Nanobody substitutions against phosphoglycerate mutase

The surface this nanobody covers on phosphoglycerate mutase from Eubacteriales is made largely of helices and loops, with aromatic and aliphatic side chains alongside a histidine and lysines. Structures and outcomes alike come from computer prediction, and none is a laboratory measurement.

Target sequence: MELILIRHGTTQGNLEKRFIGTLDVPLLPQGEELARRVGPTLPRVEHIYRSPLRRCLRTAELLWPGVPMTVVDELRESDFGPFEGKNHEELKDDPLYQAWIGMGEHPDFANMPVGESAQQVTDRVSRGLEKVAADAAARGCARVGVVSHGGALMSLLTKYGRPERAYYGWMCPNCGGFRAELNPDTLELTILEEYEGEKGL

Starting nanobody: QVQLVESGGGLVQPGGSLRLSCAASGFTIRENVMYWVRQAPGKGPEWLSHMDADDGSTKYTDSVKGRFTISRDNAKNTLYLQMNSLKPDDTAVYYCVALFLDVPYFKYWGQGTQVTVSS

Predicted complex (target, then binder):
Amino acid sequence: MELILIRHGTTQGNLEKRFIGTLDVPLLPQGEELARRVGPTLPRVEHIYRSPLRRCLRTAELLWPGVPMTVVDELRESDFGPFEGKNHEELKDDPLYQAWIGMGEHPDFANMPVGESAQQVTDRVSRGLEKVAADAAARGCARVGVVSHGGALMSLLTKYGRPERAYYGWMCPNCGGFRAELNPDTLELTILEEYEGEKGL
Amino acid sequence: QVQLVESGGGLVQPGGSLRLSCAASGFTIRENVMYWVRQAPGKGPEWLSHMDADDGSTKYTDSVKGRFTISRDNAKNTLYLQMNSLKPDDTAVYYCVALFLDVPYFKYWGQGTQVTVSS
């Protein structure tokens, strides 16, 4: 079974480089237009699994019009806690932000009490993939769409993506992502194709 | 293919100076926020200084302000930390860290270089 993993379209927070996790912000008009242009370049899918957040709902509607959807709460973006809605210029003198910068990506540094840790996100999105795999298999799907967020997809693919890459190696643009073959026993995702969003048009 | 390689650490007497270098590859340092962070034995990481993207605005933590200077050479894609008036309390592993301001933000750490201040 194939998964078409796509990061939601462009929001104002993306343009302003803001932490947008739990904030339920909409696509920009140009983000909607990007999704409309990208959709025809993607494989057809039989079902969509998506983050509950409206930017993912709207992206999914525009990528694959008329295709049925299932919400998977575990596919939501990281909770950034007190950083939500802010950017580097607004945060650079904040002591919590400076402490967060000093924390490594290593799990032993993940004890900063702001939002979700990297491990918490990885564990949550892993449960999300389990739900997607089980539901899609029960429906007999050969190919499904998965619409989620940058951080959520990077955490998922750091764990399950093959060949392995470091976390940042999984970064993709808005409306970009990956086509992958799912191993139903291991949940490993063998990358078949990468999508560049706007650059791929 | 992002890589950060720190160098220039070593043993120095109190009151001495060292200059650390961080050679970056796989990205352009001028386009990203760059940090120096240190970890002393038995302690958590400590943010020291950063240099903002493009305009190169700098900030320092109070314990190094006036003694340490962050700088960059964009042509060499290299970040520097000039450390003057070194104290035994400055003994640590020093890390170069890139903060990518893509959403979500990511941090990439170099391997570190040891600085030991001892008589």
């Amino acid at each position: 079974m194939e998964l078409i993993l796509i990061r939601h379209g462009t929001t104002q927070g993306n343009l302003e480089k803001r932490f947008i996790g739990t904030l339920d912000v909409p696509l920009l008009p140009q983000g909607e237009e990007l999704a409309r242009r990208v959709g025809p370049t993607l494989p057809r899918v039989e079902h969509i699994y998506r983050s509950p957040l409206r930017r993912c709902l709207r992206t999914a509607e525009l990528l694959w019009p008329g295709v049925p959807m299932t919400v998977v709460d575990e596919l939501r973006e990281s909770d950034f806690g007190p950083f939500e809605g802010k950017n580097h210029e607004e945060l650079k003198d904040d002591p919590l932000y400076q402490a967060w910068i000093g924390m490594g990506e290593h799990p032993d540094f993940a004890n900063m009490p702001v939002g979700e840790s990297a491990q918490q996100v990885t564990d949550r999105v892993s449960r999300g993939l389990e739900k997607v795999a089980a539901d899609a298999a029960a429906r007999g799907c050969a190919r499904v769409g998965v619409v989620s967020h940058g951080g959520a997809l990077m955490s998922l693919l750091t764990k399950y993506g093959r060949p392995e890459r470091a976390y940042y190696g999984w970064m993709c643009p808005n409306c970009g992502g990956f086509r992958a073959e799912l191993n139903p026993d291991t949940l490993e995702l063998t990358i078949l194709e990468e999508y560049e969003g706007e650059k791929g048009l | 293919q992002v890589q950060l390689v720190e160098s220039g650490g070593g043993l120095v007497q109190p009151g001495g100076s060292l200059r650390l270098s961080c050679a970056a590859s796989g990205f352009t340092i001028r386009e990203n926020v760059m940090y120096w962070v240190r970890q002393a034995p038995g302690k958590g990481p400590e943010w020291l200084s950063h240099m903002d993207a493009d305009d190169g605005s700098t900030k320092y933590t109070d314990s190094v302000k006036g003694r340490f200077t962050i700088s960059r050479d964009n042509a060499k894609n290299t970040l520097y930390l000039q450390m003057n008036s070194l104290k035994p309390d400055d003994t640590a592993v020093y890390y170069c860290v890139a903060l990518f301001l893509d959403v979500p933000y990511f941090k990439y750490w170099g391997q570190g270089t040891q600085v030991t201040v001892s008589s």

Numbering is sequential along each chain and follows no antibody scheme. All substitutions are in the binder, and each design is compared with the working design, the best so far.

1. V33Q makes predicted affinity much lower. In CDR1, V33 rests against target H88, whereas the glutamine variant cannot be placed reliably on the target. A longer, polar side chain may fit poorly here, though there are no trustworthy new contacts to confirm it.

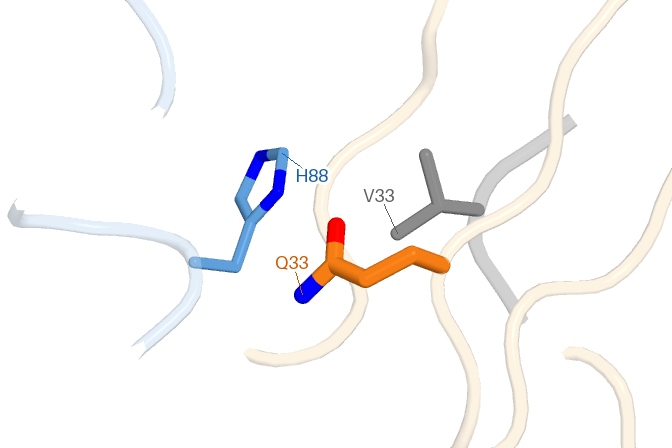
V33Q beside target H88, with the old side chain in gray, the new one in orange and the target in blue. Here and below, any dashes link polar atoms that lie close in one sampled model; only those that persist from model to model count as bonds in the text.

2. D52E + F106V raises predicted affinity and becomes the working design. In CDR2, position 52 trades a salt bridge with target K92 for a hydrogen bond to target H88, despite approaching the like charge of target E89. In CDR3, valine keeps the phenylalanine's contacts with target M154, Y167 and M171 and adds Y168. Binder W109 also gains a hydrogen bond to the backbone of target M103. Either substitution could account for the gain.

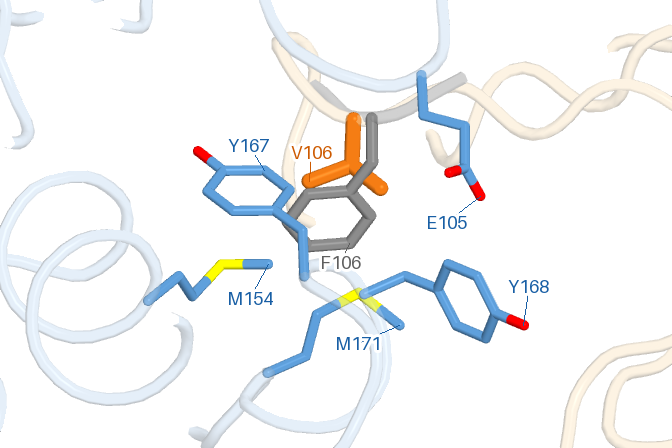
F106V among target M154, Y167, Y168 and M171.

3. With K107F, predicted affinity is far lower. The CDR3 lysine hydrogen-bonds to the backbone of target W100 and M103 and lies against W100 and I101. Phenylalanine, whose side chain cannot donate such bonds, keeps only the I101 contact. The nanobody also shifts, separating binder P45 and W109 from target G102 and binder L99 from target I101, so the cost may extend well beyond the substituted residue.

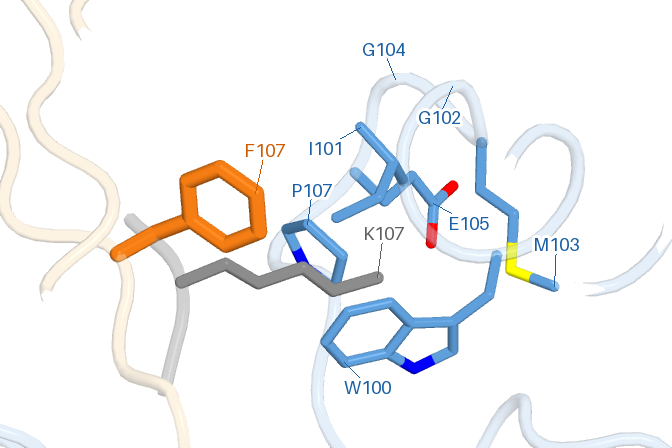
K107F beside target W100, I101, G102 and M103.

4. Predicted affinity is lower for V33T + Y105P. Threonine preserves the contact with target H88. In CDR3, Y105 touches target F19, F80, G150 and G151 and hydrogen-bonds to the G151 backbone, while proline reaches only F19. Losing the aromatic ring is the likelier cause, although the substitutions are not tested separately.

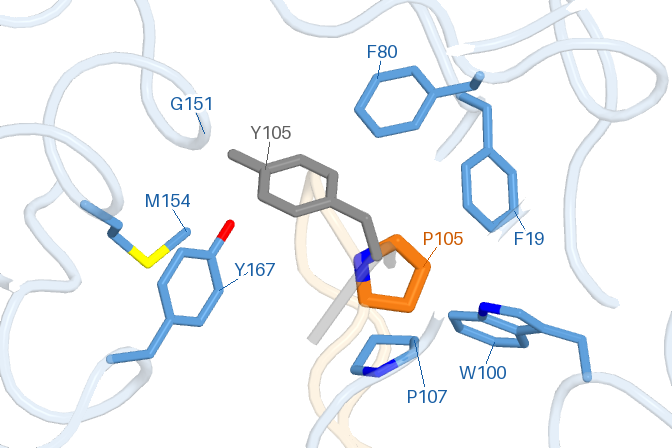
Y105P with target F19, F80 and G151.

5. V103F gives higher predicted affinity and is carried forward. Valine at this CDR3 position touches target M171, and phenylalanine extends the contact to target C172. The larger ring probably covers these sulfur-containing side chains more fully, and aromatic rings generally pair well with them.

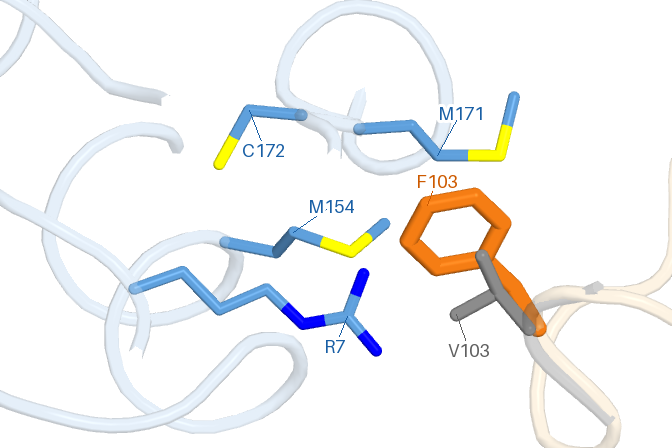
V103F beside target M171 and C172.

6. Y35H + F100V leaves predicted affinity about the same, and the working design stays. Histidine in CDR1 meets target I101 as tyrosine does, while valine in CDR3 only grazes target M171, where phenylalanine sits firmly. Binder V37 and W47 pick up target G102 and I101 respectively, and binder F103 loses target C172. These small gains and losses may cancel.

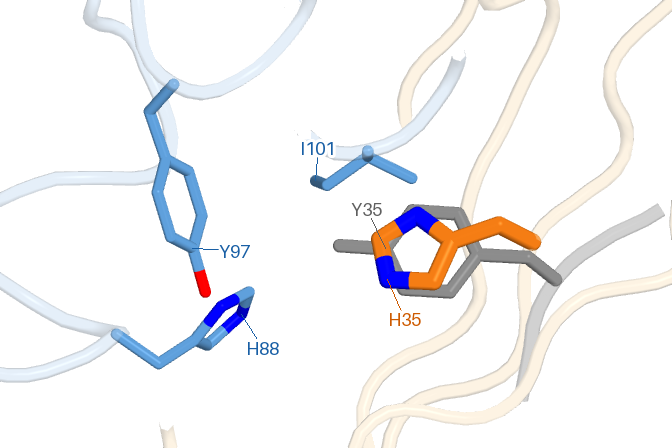
Y35H near target H88, Y97 and I101.

7. P104Y + Y105L sharply lowers predicted affinity. In CDR3, P104 leans on target F19, whereas tyrosine contacts target I20 and F80 and hydrogen-bonds to H8 and N14. Leucine at 105 keeps target F19 but leaves F80, G150 and G151 for Y97 and W100, giving up the backbone hydrogen bond. Binder L99 loses target H88, and binder V106 gains target Y167. The new contacts apparently cannot replace what the proline and tyrosine provide together.

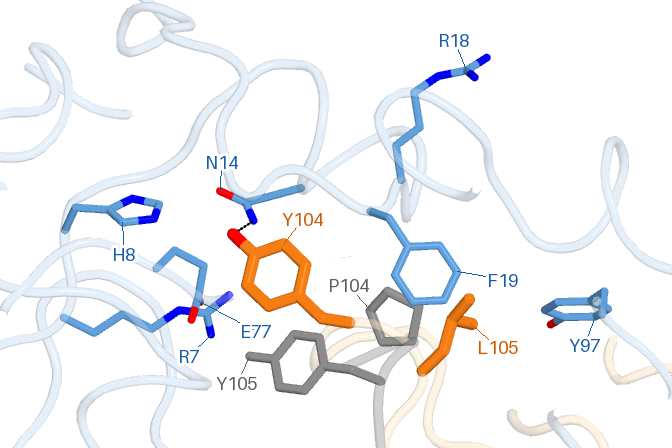
P104Y + Y105L with target H8, N14, F19 and Y97.

8. Predicted affinity is much lower with P104M alone. Methionine hardly reaches target F19, the proline's partner, and binder L99 again loses target H88. Because proline restricts the backbone, its value may lie in shaping CDR3 as much as in its own contact.

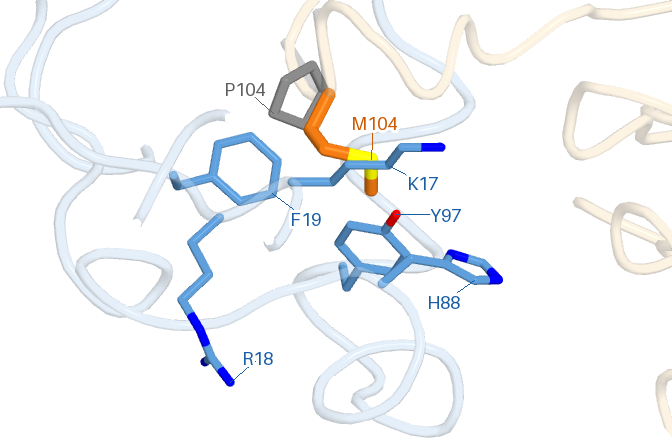
P104M near target F19 and H88.

9. E52Q + L99D + P104D + Y105L has far lower predicted affinity. No dependable binding arrangement emerges. In the working design, these positions engage target H88, W100, I101, F19 and the patch around F80 and G151. Putting two carboxylates in place of nonpolar contacts is plausibly costly, but no single substitution can be blamed.

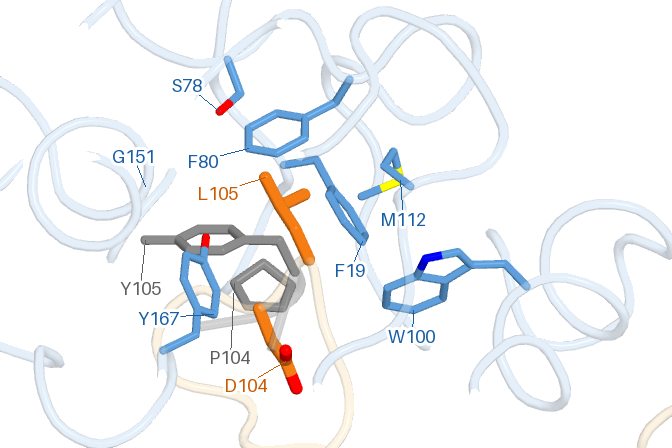
P104D + Y105L laid onto the earlier design's pose, with target F19, F80 and G151.

10. For D55N + L99H + F100L + Y105W, predicted affinity is higher, and all four enter the working design. Tryptophan keeps target F80, G150 and G151, gives up F19 and the G151 hydrogen bond, and adds M154 and Y167, with a hydrogen bond to the latter. In CDR3, position 99 moves from target H88, W100 and I101 to Y97 and W100, while position 100 stays on target M171. Position 55 in CDR2 makes no lasting contact before or after. In the framework, W47 takes over target G102 from binder P45 and W109, and binder V2 loses target Y168. The broad indole is an appealing explanation, but the gain belongs to the set.

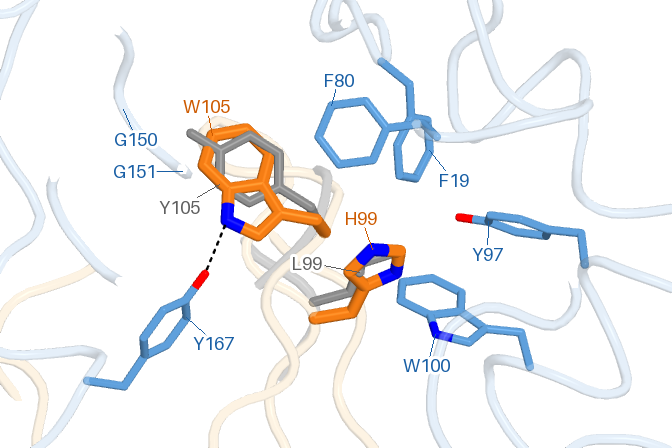
L99H + Y105W among target F80, Y97, W100, G151 and Y167.

11. H99Y + L101E + P104F + Y108I sends predicted affinity far lower. The original CDR3 residues touch target Y97, W100, K17, H88, F19 and Y168, but the variant's placement is too uncertain to assign contacts. Losing the proline fits design 8, although the other substitutions may contribute.

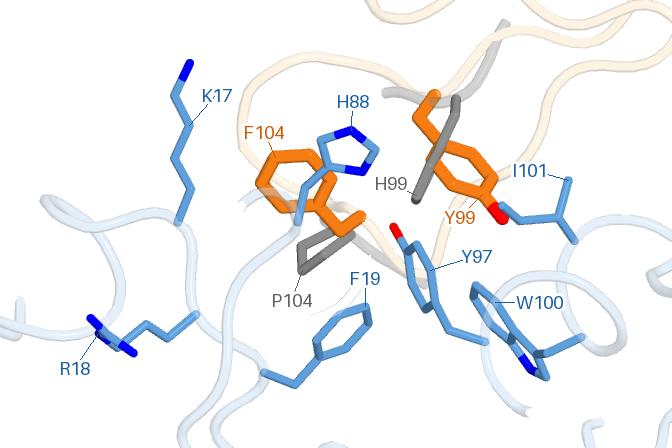
H99Y + P104F with target F19, H88, Y97 and W100.

12. H50V + L101K + K107Y + Y108I brings a large drop in predicted affinity. Position 50 in CDR2 loses target M103. Lysine at 101 loses target H88 and stays beside target K17, a potentially unfavorable pairing of positive charges. Tyrosine at 107 exchanges the hydrogen bond to the target W100 backbone for one to Y97, and isoleucine at 108 still meets target Y168. Added contacts from binder W47 to target I101 and binder H99 to target H88 do not compensate.

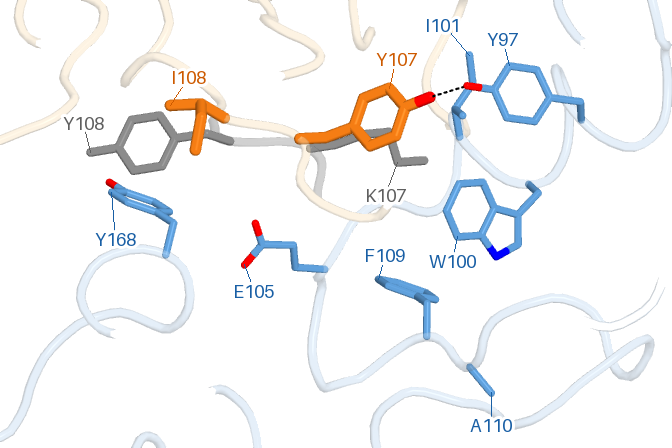
K107Y + Y108I with target Y97, W100, I101 and Y168.

13. Y35L + F103A lowers predicted affinity. Leucine only brushes target I101 and G102, where tyrosine rests against I101, and alanine loses target C172 and scarcely reaches M171. Binder H99 gains target I101, but both substitutions remove an aromatic ring and loosen the packing, which probably explains the decline.

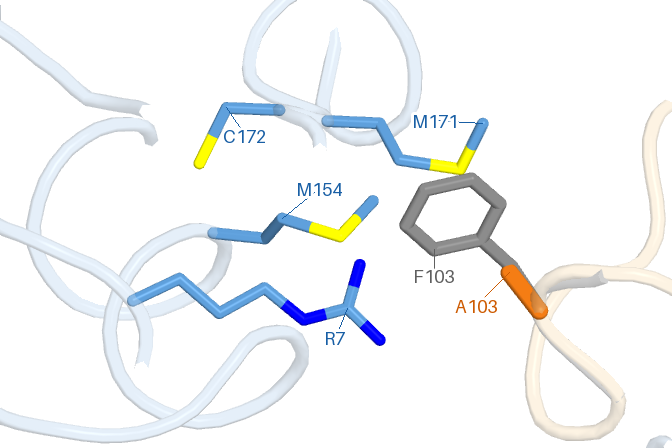
F103A near target M171 and C172.

14. K107F, now made in the current working design, leaves predicted affinity essentially unchanged and is not kept. Phenylalanine loses the hydrogen bond to the target W100 backbone but lies against both W100 and I101. The shift and wider contact losses of design 3 do not recur, suggesting that the price of this substitution depends on the surrounding binder residues.

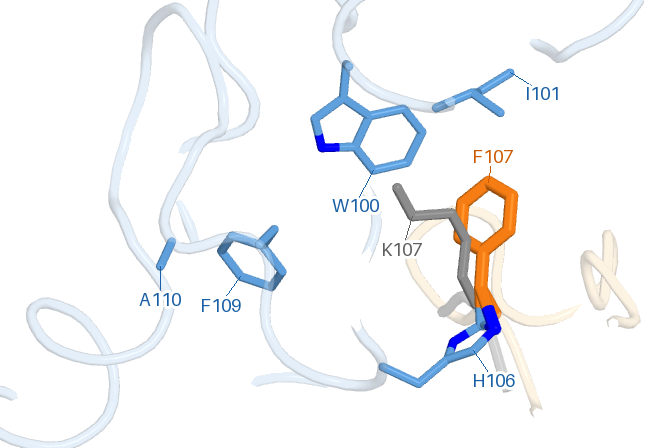
K107F beside target W100, I101 and F109.

15. Predicted affinity falls steeply with L101I + F103R. Isoleucine retains the leucine's contacts with target K17 and H88. Arginine keeps target M171 and hydrogen-bonds to the C172 backbone, but brings its positive charge close to target R7. Repulsion is a reasonable explanation, although the isoleucine is not tested alone and several contacts elsewhere also change.

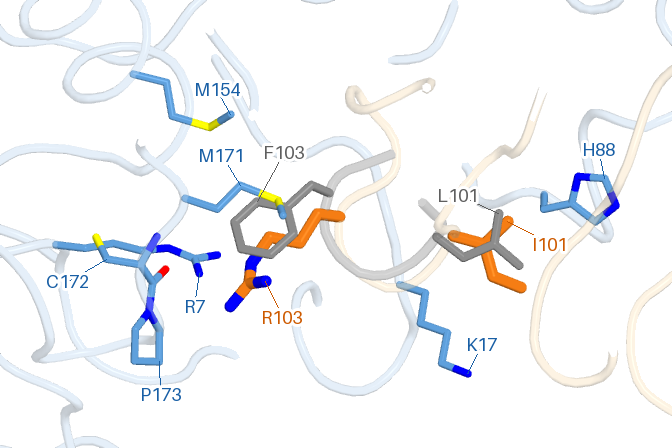
L101I + F103R with target R7, K17, H88, M171 and C172.

16. E52R + Y108N yields much lower predicted affinity. Arginine loses the glutamate's hydrogen bond to target H88 and sits near the positive target K92. Asparagine still touches target Y168 but offers it no aromatic ring, and binder W47 loses target G102. The charge reversal and the smaller, polar side chain could both contribute.

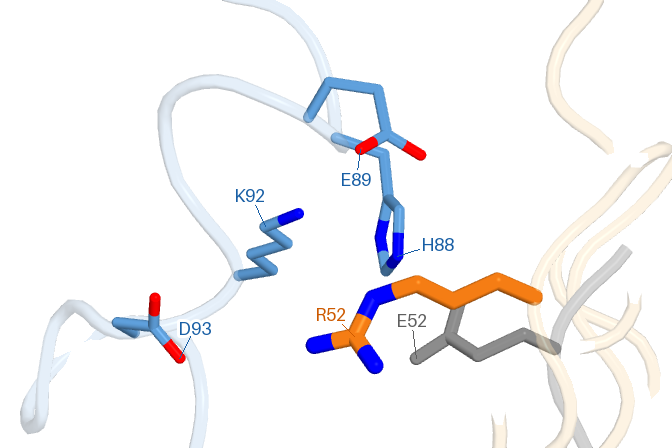
E52R near target H88, E89 and K92.

17. With F103W + V106E + K107T + Y108R, predicted affinity is far lower. The prediction settles on no reliable complex. In the working design, these positions meet target M171, C172, W100 and Y168, with binder V106 lightly touching target M154, Y167 and Y168. New charges may suit this largely nonpolar surface poorly, but the individual effects are unknown.

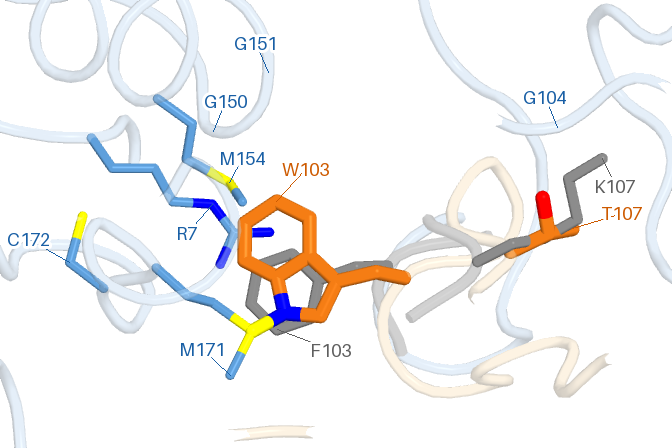
F103W + K107T with target R7, M154, M171 and C172.

18. W105Q results in lower predicted affinity. Glutamine retains only target F80, losing G150, G151, M154 and Y167 along with the hydrogen bond. Binder F103 picks up target R7 and M154 without making up the difference. This single substitution supports the idea that the site favors a broad ring over a flexible polar side chain.

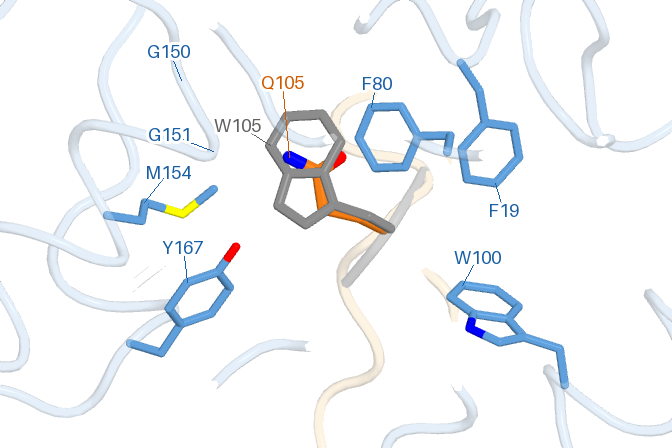
W105Q among target F80, G150, G151, M154 and Y167.

The best design overall is design 10, with much higher predicted affinity than the start and a confidently modelled interface. It carries D52E + D55N + L99H + F100L + V103F + Y105W + F106V.

Final nanobody: QVQLVESGGGLVQPGGSLRLSCAASGFTIRENVMYWVRQAPGKGPEWLSHMEADNGSTKYTDSVKGRFTISRDNAKNTLYLQMNSLKPDDTAVYYCVAHLLDFPWVKYWGQGTQVTVSS

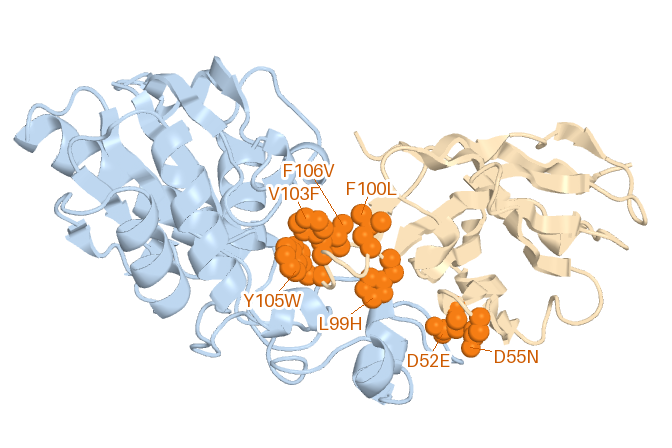
The whole final complex, with the target in pale blue, the binder in pale orange and side chains that differ from the start as orange spheres.

The predictions favor a binder whose CDR3 lays aromatic side chains on the target's nonpolar patches. Tryptophan suits position 105, spanning target F80, G150, G151, M154 and Y167, and phenylalanine suits position 103, against target M171 and C172. Between them, proline is preferred at 104: every design that replaces it has much lower predicted affinity. Lysine at 107, bonded to the target W100 backbone, is the safer choice, although phenylalanine matches it in one background.

Around this core, the predictions favor a compact valine at 33 against target H88. On the weaker evidence of combined substitutions, they also favor an acidic residue at 52 near target H88 and K92, a ring at 35 against target I101, and tyrosine at 108 against target Y168. They argue against shrinking 103 or 105 and, more tentatively, against placing positive charges near target R7, K17 or K92 or adding charges to the nonpolar contacts of CDR3. New hydrogen bonds are no assurance of higher predicted affinity when they come at the expense of this packing.